Design review of a minibinder against glucose 1-dehydrogenase

The target was a bacterial glucose 1-dehydrogenase, and the starting design was a minibinder of 87 residues.

Target sequence: MSTPLSELFDLTGRVAIVTGGATGIGRQMADALAEAGADLVLCARDGERCAAAAAELADAHGVRAVGAACDTRDQTQVQAVVDRAVAEFGRIDVLVNNAGTTWAAPPEEMPLTGWQKVIDVNLTGVFLFAQAAGRVMLAQGAGRIVNIASIMAMRGAPAESIDAIAYNASKGGVVTFTQDLACKWASRGVNVNAIAPGWFPSIMSDKVFAERKEVILDRIPLGRFGSESDLKGAIVFLSSSASSFVTGHTLVVDGGQLAQ

Starting binder sequence: RRRRRRELGILDNDDADDVAVRFDQDGDDAEAEAWLEDDDEELDVEVEFDDGDWIITIHPEDPDDDDLVLTISRRNGETYATQERVR

The two are predicted to dock like this:
Amino acid sequence: MSTPLSELFDLTGRVAIVTGGATGIGRQMADALAEAGADLVLCARDGERCAAAAAELADAHGVRAVGAACDTRDQTQVQAVVDRAVAEFGRIDVLVNNAGTTWAAPPEEMPLTGWQKVIDVNLTGVFLFAQAAGRVMLAQGAGRIVNIASIMAMRGAPAESIDAIAYNASKGGVVTFTQDLACKWASRGVNVNAIAPGWFPSIMSDKVFAERKEVILDRIPLGRFGSESDLKGAIVFLSSSASSFVTGHTLVVDGGQLAQ
Amino acid sequence: RRRRRRELGILDNDDADDVAVRFDQDGDDAEAEAWLEDDDEELDVEVEFDDGDWIITIHPEDPDDDDLVLTISRRNGETYATQERVR
């Protein structure tokens, strides 16, 4: 009677769009989805990098993958990616809203232009993509949206930490957006969840936090930063039938940092 | 009396990786560092103060490409950050 466990995690025949999917944790999650059998559409502002990443993942995992240029702040470009996914693959099963940016400055000195850019990319862009891909999912009667939040969505940071109030506010918005959209679309077969990553190394974090790495590590109970394997289970779980009774949830992947 | 000010921004770059810029000010001294966001290639940067503005000029690796200029201003108690491309 029950579905076999391996079948619950199998994404063969599914199509996933991953924003910001050419680099960083977006690439790591795209790799995991392809390993589970999904065909991919990767997008980011650098279309050539997306096409190269797509070709590498297609070759590595024996799936189909395409890359496209997209500024997620631009509704027309967002729609073009969704239209291409339908034209190439005939369906959209998974959307991973991972594209993001930052602007850091003391709160009292934060330029409105920096604040607005962060809101536009991290929150407005999530809405635009969820809306466009979601229309396809609603017509199908099935879909999964996974929004990438942050542990910074959940708590304030100490005064001596990075001054990223716009980023933190935007990621808090993603959590609430996820909850409400899940409620609105559940009866129509679309699950909406979030992942809140902790500290995963990147070029940005290496340059910004070089002098603070040991302090940050001391605040992580597992004693290490996230690795390239640490998001694989989370993204496949939330993108597959294994999470069919999970919606509106934010899954924290942070080595225990928020638990304390 | 003067506080250290740290600012980090991601600047759009039309045909290449976006540019991350870090600006640090300590009193009358300031410095900046710039790099390609998704590639750790550091870019040449100049910082100058002109008529109340800090002007951060980022030189692309290809000398035929336009410079990226970030201007940080404080006017009437408000802070502005503007970006432009300059030939």
């Amino acid at each position: 009677m029950s579905t076999p466990l391996s079948e619950l995690f199998d994404l063969t025949g599914r199509v996933a769009i991953v924003t910001g999917g050419a680099t960083g944790i977006g690439r790591q999650m795209a790799d995991a989805l392809a390993e589970a059998g999904a065909d991919l559409v990767l997008c980011a502002r650098d279309g050539e990098r997306c096409a190269a990443a797509a070709a590498e993942l297609a070759d590595a995992h024996g799936v189909r993958a395409v890359g496209a240029a997209c500024d997620t702040r631009d509704q027309t470009q967002v729609q073009a990616v969704v239209d291409r996914a339908v034209a190439e693959f005939g369906r959209i099963d998974v959307l991973v809203n991972n594209a993001g940016t930052t602007w850091a400055a003391p709160p009292e000195e934060m330029p409105l232009t920096g604040w607005q850019k962060v809101i536009d990319v991290n929150l407005t862009g999530v809405f635009l993509f969820a809306q466009a891909a979601g229309r396809v999912m609603l017509a199908q009667g099935a879909g999964r949206i996974v929004n990438i939040a942050s542990i910074m969505a959940m708590r304030g940071a100490p005064a001596e930490s990075i001054d990223a109030i716009a980023y933190n506010a935007s990621k808090g918005g993603v959590v609430t957006f996820t909850q409400d959209l899940a409620c609105k679309w559940a009866s129509r077969g679309v699950n909406v969840n979030a992942i809140a990553p902790g500290w995963f190394p990147s070029i940005m974090s290496d340059k910004v936090f070089a002098e603070r790495k040991e302090v940050i590590l001391d605040r992580i109970p597992l004693g290490r930063f996230g690795s390239e394997s640490d998001l694989k289970g989370a993204i496949v779980f939330l993108s597959s039938s294994a999470s069919s009774f999970v919606t509106g949830h934010t899954l924290v992947v942070d080595g225990g940092q928020l638990a304390q | 009396r003067r506080r250290r000010r740290r600012e980090l921004g991601i600047l759009d770059n039309d045909d290449a990786d976006d540019v991350a810029v870090r600006f640090d000010q300590d009193g009358d001294d300031a410095e900046a560092e710039a790099w390609l966001e998704d590639d750790d290639e550091e870019l040449d940067v100049e910082v100058e103060f002109d008529d109340g503005d800090w002007i951060i000029t980022i030189h692309p690796e290809d000398p035929d490409d336009d410079d990226l200029v970030l201007t940080i201003s404080r006017r009437n108690g408000e802070t502005y950050a503007t970006q432009e491309r300059v030939r």

The site on the target included a short strand, T102 to A104, followed by a loop carrying A105, E109 and P111. A helical stretch presented the nonpolar I203, M204 and V208 alongside K207, while R45, R49, R73 and K117 supplied further positive charge.

All structures were modeled, so every effect on binding should be read as a prediction rather than a measurement. Each candidate made one or more swaps in the template, meaning the best binder up to that point, and was compared with it.

1. The swaps D40→T/R74→T were predicted to weaken binding severely. In the template, the binder's loop residue D40 rested against target I203, and R74 on its sixth strand formed a salt bridge with target E109. The candidate could not be placed reliably on the target, leaving it unclear which of the two lost charges, if either, mattered.

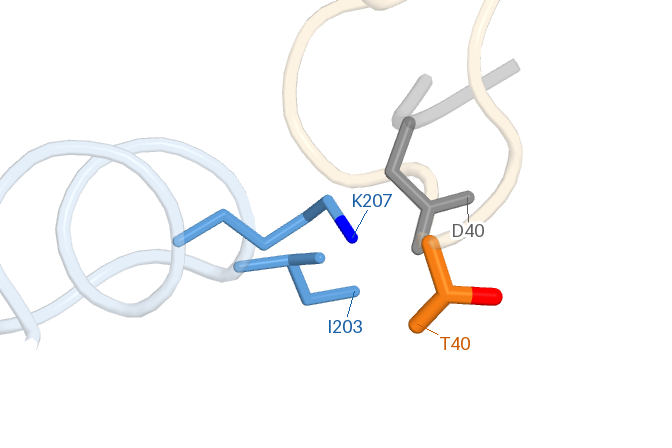
Binder swap D40→T near target I203 and K207, with the old side chain gray, the new one orange and target residues blue. The close-ups each come from a single predicted structure, whose polar contacts are dashed; some don't hold up in repeat predictions, and the text doesn't count them.

2. E37→H left predicted binding about the same, and the template stayed. Glutamate and histidine alike only grazed target I203 and M204 from this binder loop, which may explain the indifference. Elsewhere, binder D38 gained contact with target R49, and binder R3 lost its salt bridge to target E108.

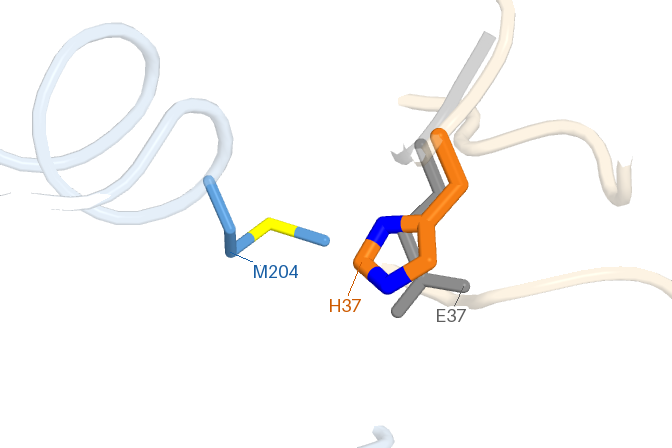
Binder swap E37→H beside target M204.

3. The candidate carrying D18→Y/W35→E underperformed by a wide margin in silico. Binder D18, on the second strand, had paired with target R45, and W35, on the third, had lain against target K207. No dependable bound model emerged. Losing a charge pair and a broad aromatic surface together was a plausible cause, though neither swap was tested alone.

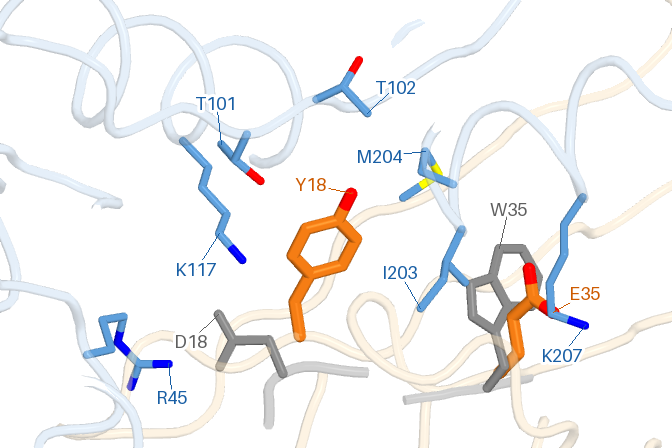
Binder swaps D18→Y/W35→E laid onto the earlier pose, with target residues including R45, M204 and K207.

4. With R22→F/D39→E, binding was predicted to weaken sharply. R22 on the binder's second strand had donated a hydrogen bond to the backbone of target K207, which a phenylalanine side chain cannot do. Binder loop residue D39 had only brushed target R49 and I203. Without a credible docked arrangement, the loss could not be assigned to either swap.

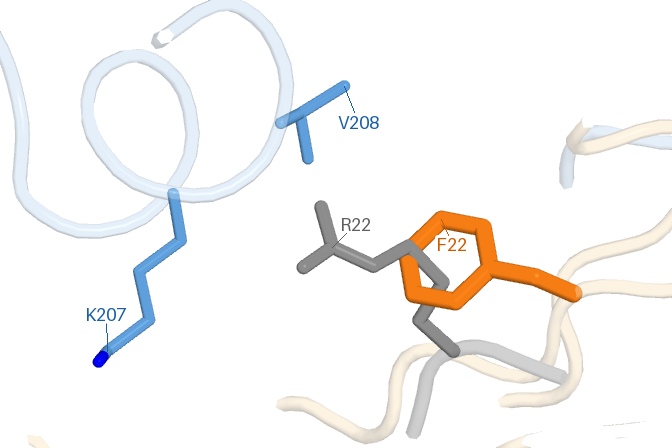
Binder swap R22→F superimposed on the earlier pose, near target K207 and V208.

5. On its own, D38→I greatly underperformed the template in silico. This binder loop aspartate had touched target T23 and hydrogen-bonded to it, while its backbone bonded to target R49. The isoleucine version had no convincing placement. A branched hydrocarbon probably suited this polar, arginine-flanked spot much less well than a small carboxylate.

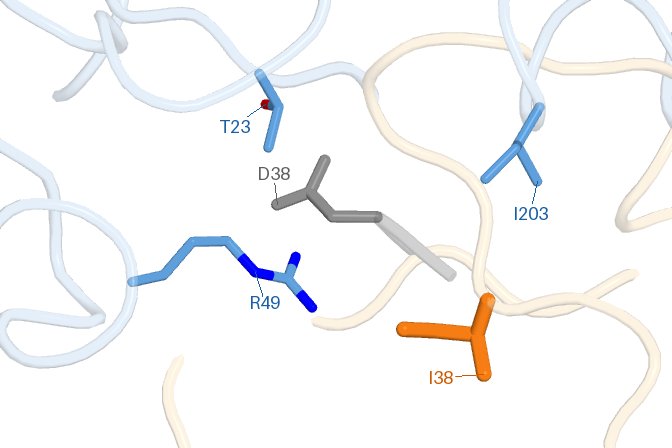
Binder swap D38→I laid onto the earlier pose, with target T23, R49 and I203.

6. E7→G/L8→I was predicted to weaken binding heavily, so the starting design remained the template. On the binder's first strand, E7 had hydrogen-bonded to target W103 and contacted W103, A105 and P111. Binder L8 had paired backbone to backbone with target A104, its side chain meeting M204 and V208. The candidate's position was too uncertain to interpret. Glycine removes side-chain packing and can loosen a strand, but its effect was not isolated.

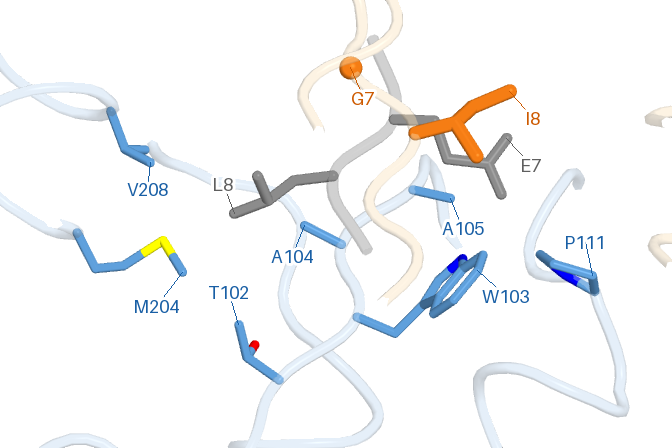
Binder swaps E7→G/L8→I overlaid on the earlier pose, with target residues including W103, A104, M204 and V208.

7. The pair E7→F/E37→P outperformed the template in silico and replaced it. Binder F7 lay against target A105, giving up the glutamate's hydrogen bond to W103, while P37 in the binder loop only skimmed target I203. Salt bridges from binder R3 to target E108 and from binder D17 to target R49 disappeared. The contacts alone did not explain the gain. A ring may have suited the nonpolar surface around A105, or proline may have steadied the loop.

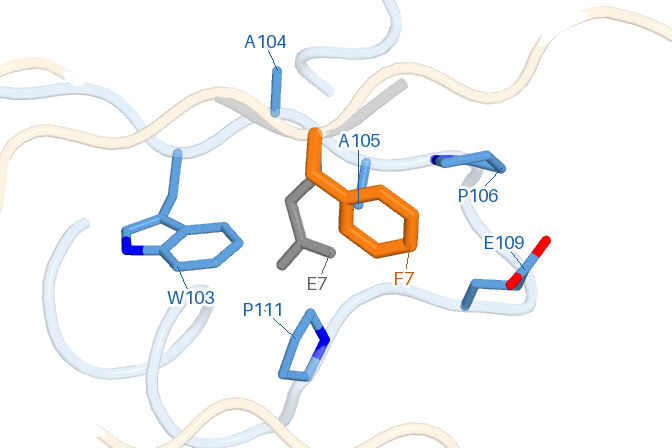
Binder swap E7→F among target residues including W103, A105 and P111.

8. L8→F performed on a par with the new template in silico and was not kept. Phenylalanine preserved the backbone bond to target A104 and the packing with M204 and V208, and also reached T102. However, binder W35 lost contact with target M204, and binder D38 lost its hold on target T23. The larger ring appeared to trade contacts in one place for contacts in another.

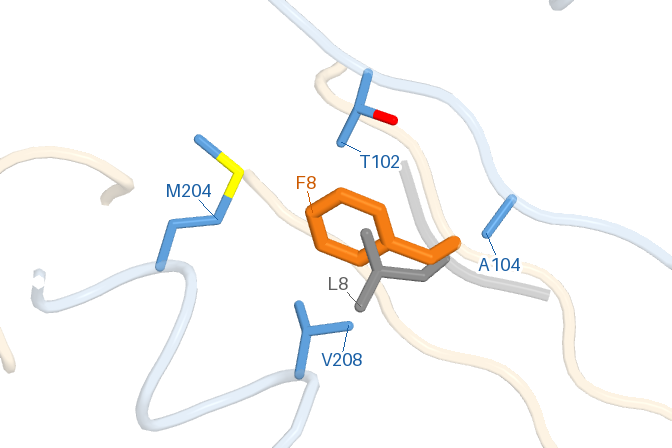
Binder swap L8→F with target T102, A104, M204 and V208.

9. The single swap D40→G was predicted to strengthen binding and was carried forward. In this template the aspartate had touched target I203 and formed a salt bridge with K207, whereas glycine bonded to K207 through its backbone. Nearby, binder D38 gained a salt bridge to target R49, although it lost its hydrogen bond to T23 and approached the like-charged D46. Glycine's backbone freedom may have let the loop settle more favorably.

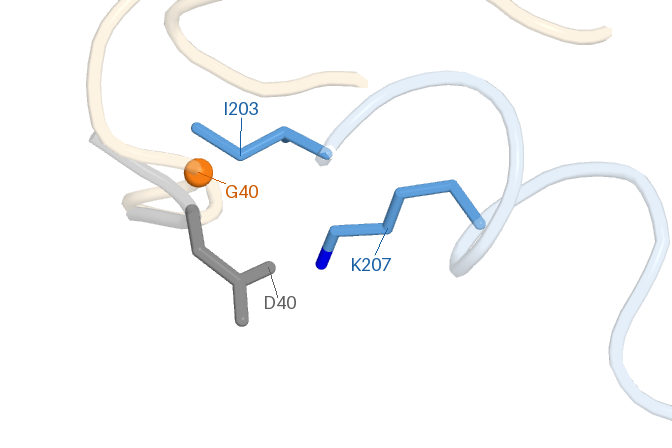
Binder swap D40→G beside target I203 and K207.

10. Combining L8→I/R22→L made no appreciable difference to predicted binding, and neither swap was retained. Binder I8 kept the backbone pairing with target A104 and the leucine's packing partners, adding target I162. Binder L22 exchanged the hydrogen bond to target K207 for nonpolar contact with V208. That bond therefore seemed replaceable. The tolerance of isoleucine also pointed toward glycine as the trouble in candidate 6, although the backgrounds differed.

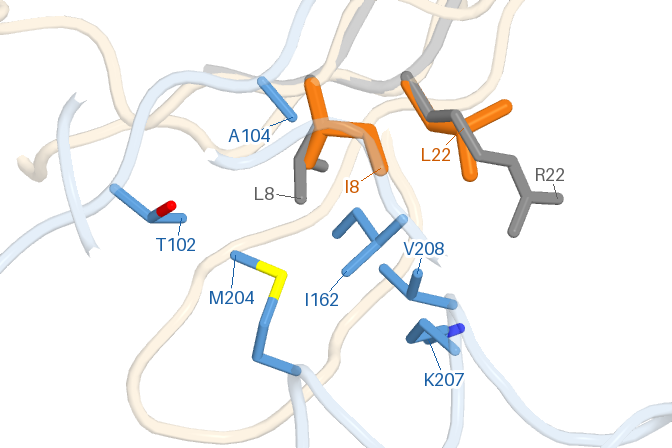
Binder swaps L8→I/R22→L with target residues including A104, I162, K207 and V208.

11. The I10→A/T79→P candidate underperformed in silico. On the binder's first strand, alanine kept the backbone bond to target K117 and added one to T102, but lost the isoleucine's contact with M204. On the seventh strand, proline still touched target E109, while binder A81 lost contact with target W103. New polar contacts to target R45, R49 and T101 did not make up the difference. Reduced nonpolar packing or a strand disturbed by proline could each have been responsible.

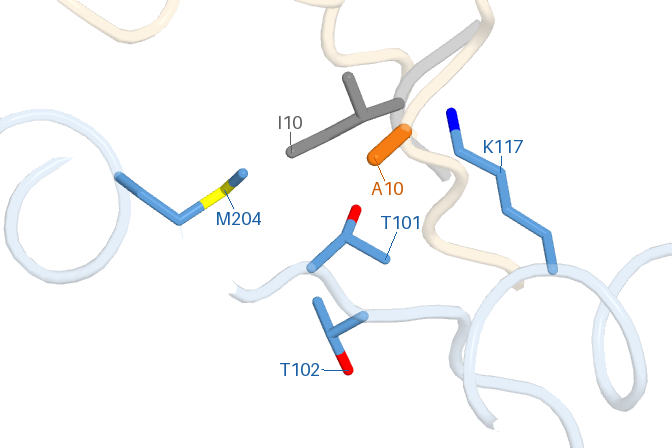
Binder swap I10→A near target T101, T102, K117 and M204.

12. F7→V was predicted to weaken binding. In the current template's model, binder F7 spanned target W103, A105 and P111, but valine reached only W103. A new hydrogen bond from binder R6 to the backbone of target V208 did not compensate. This isolated swap suggested that position 7 needed reach as well as nonpolar character.

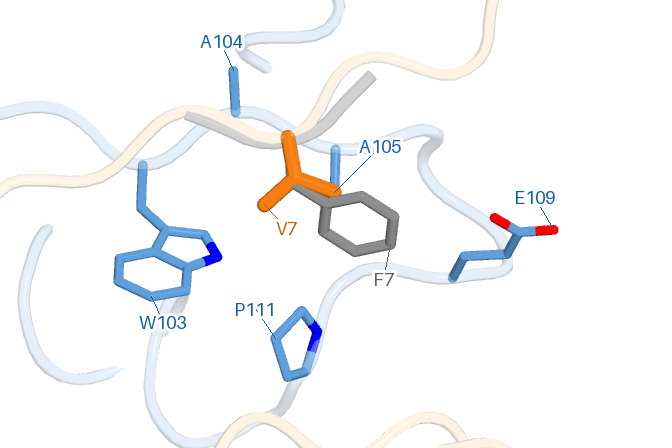
Binder swap F7→V facing target residues including W103, A105 and P111.

13. With T79→N, the candidate underperformed the template in silico. Asparagine maintained contact with target E109 and added a hydrogen bond to the backbone of target E108, so the contacts offered no explanation. Threonine favors strands more than either asparagine or proline does, and may have better supported the binder's seventh strand.

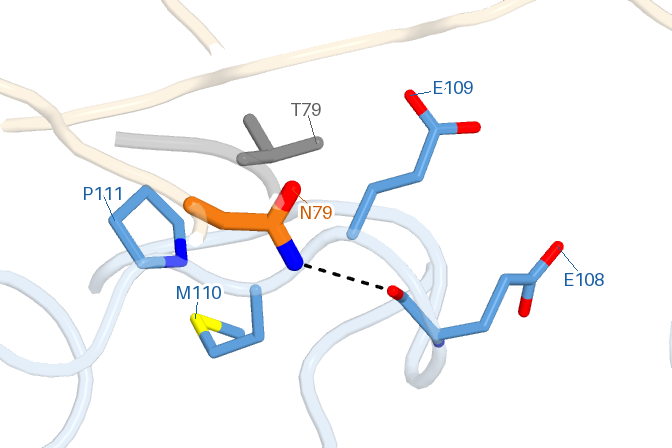
Binder swap T79→N alongside target E108, E109, M110 and P111.

14. The adjacent swaps A16→G/D17→S were predicted to strengthen binding, and both entered the template. On the binder's second strand, A16 had lacked a lasting target contact, and D17 had sat near the similarly negative target D46. G16 now formed a backbone-to-backbone hydrogen bond with D46, and the backbone of S17 bonded to target R45. Binder N13 also bonded to R45 and binder I10 reached target T102, though binder D12 came close to the acidic target D71. Relief of repulsion and a more adaptable backbone were both plausible contributors, and could not be separated.

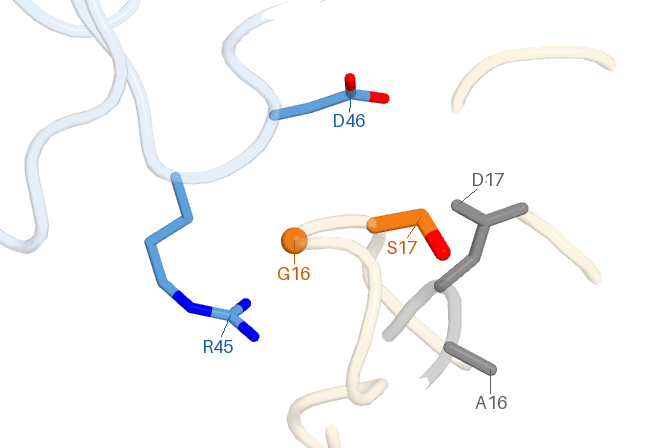
Binder swaps A16→G/D17→S next to target R45 and D46.

15. D39→Q roughly matched the template in silico and was not adopted. Glutamine lay against target R49, which the loop aspartate had scarcely reached. Binder D38 regained its hydrogen bond to target T23 and moved clear of D46, but lost its packing with R49, and binder L8 lost packing with target A104. These shifts seemed to cancel out.

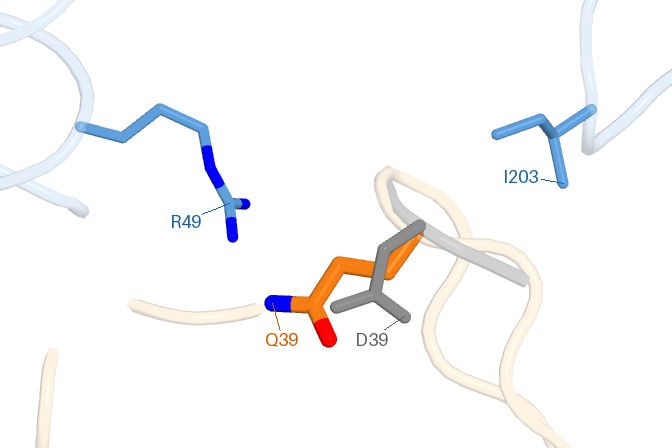
Binder swap D39→Q near target R49 and I203.

The best design was candidate 14, which carried E7→F/A16→G/D17→S/E37→P/D40→G relative to the start. It far outperformed the starting design in silico, and its interface was modeled with confidence.

Final binder sequence: RRRRRRFLGILDNDDGSDVAVRFDQDGDDAEAEAWLPDDGEELDVEVEFDDGDWIITIHPEDPDDDDLVLTISRRNGETYATQERVR

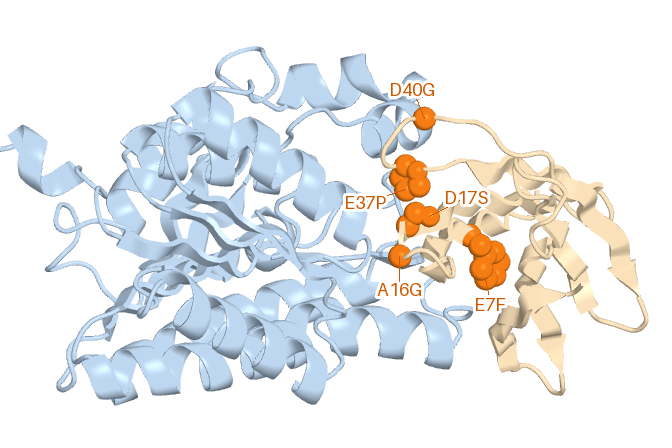
The whole final complex, with the target pale blue, the binder pale orange and the side chains that differ from the start as orange spheres.

Overall, the predictions favored a binder whose first strand paired with the backbone of target A104 and covered the nonpolar surfaces around it. That meant a large side chain such as phenylalanine at binder position 7, against target A105, and a hydrophobic one at position 8, against target M204 and V208. Leucine sufficed there, with phenylalanine and isoleucine bringing no evident gain. Binder I10 and W35 added cover over target M204, while binder L70 and A81 met target W103.

Around this core, the favored models matched charges: binder D12 with target R45, R73 and K117, binder D18 with target R45, binder D38 with target R49, binder E33 and E42 with target K207, and binder R5 and R74 with target E109. Of these, only D38 was probed alone. The predictions also preferred glycine at binder position 40 and the small, neutral pair G16 and S17 beside target R45 and D46. They argued against a hydrophobic replacement for binder D38, a small side chain at position 7 and poor strand formers at position 79. Evidence from paired swaps also urged caution in replacing binder I10, D18, W35 or R74.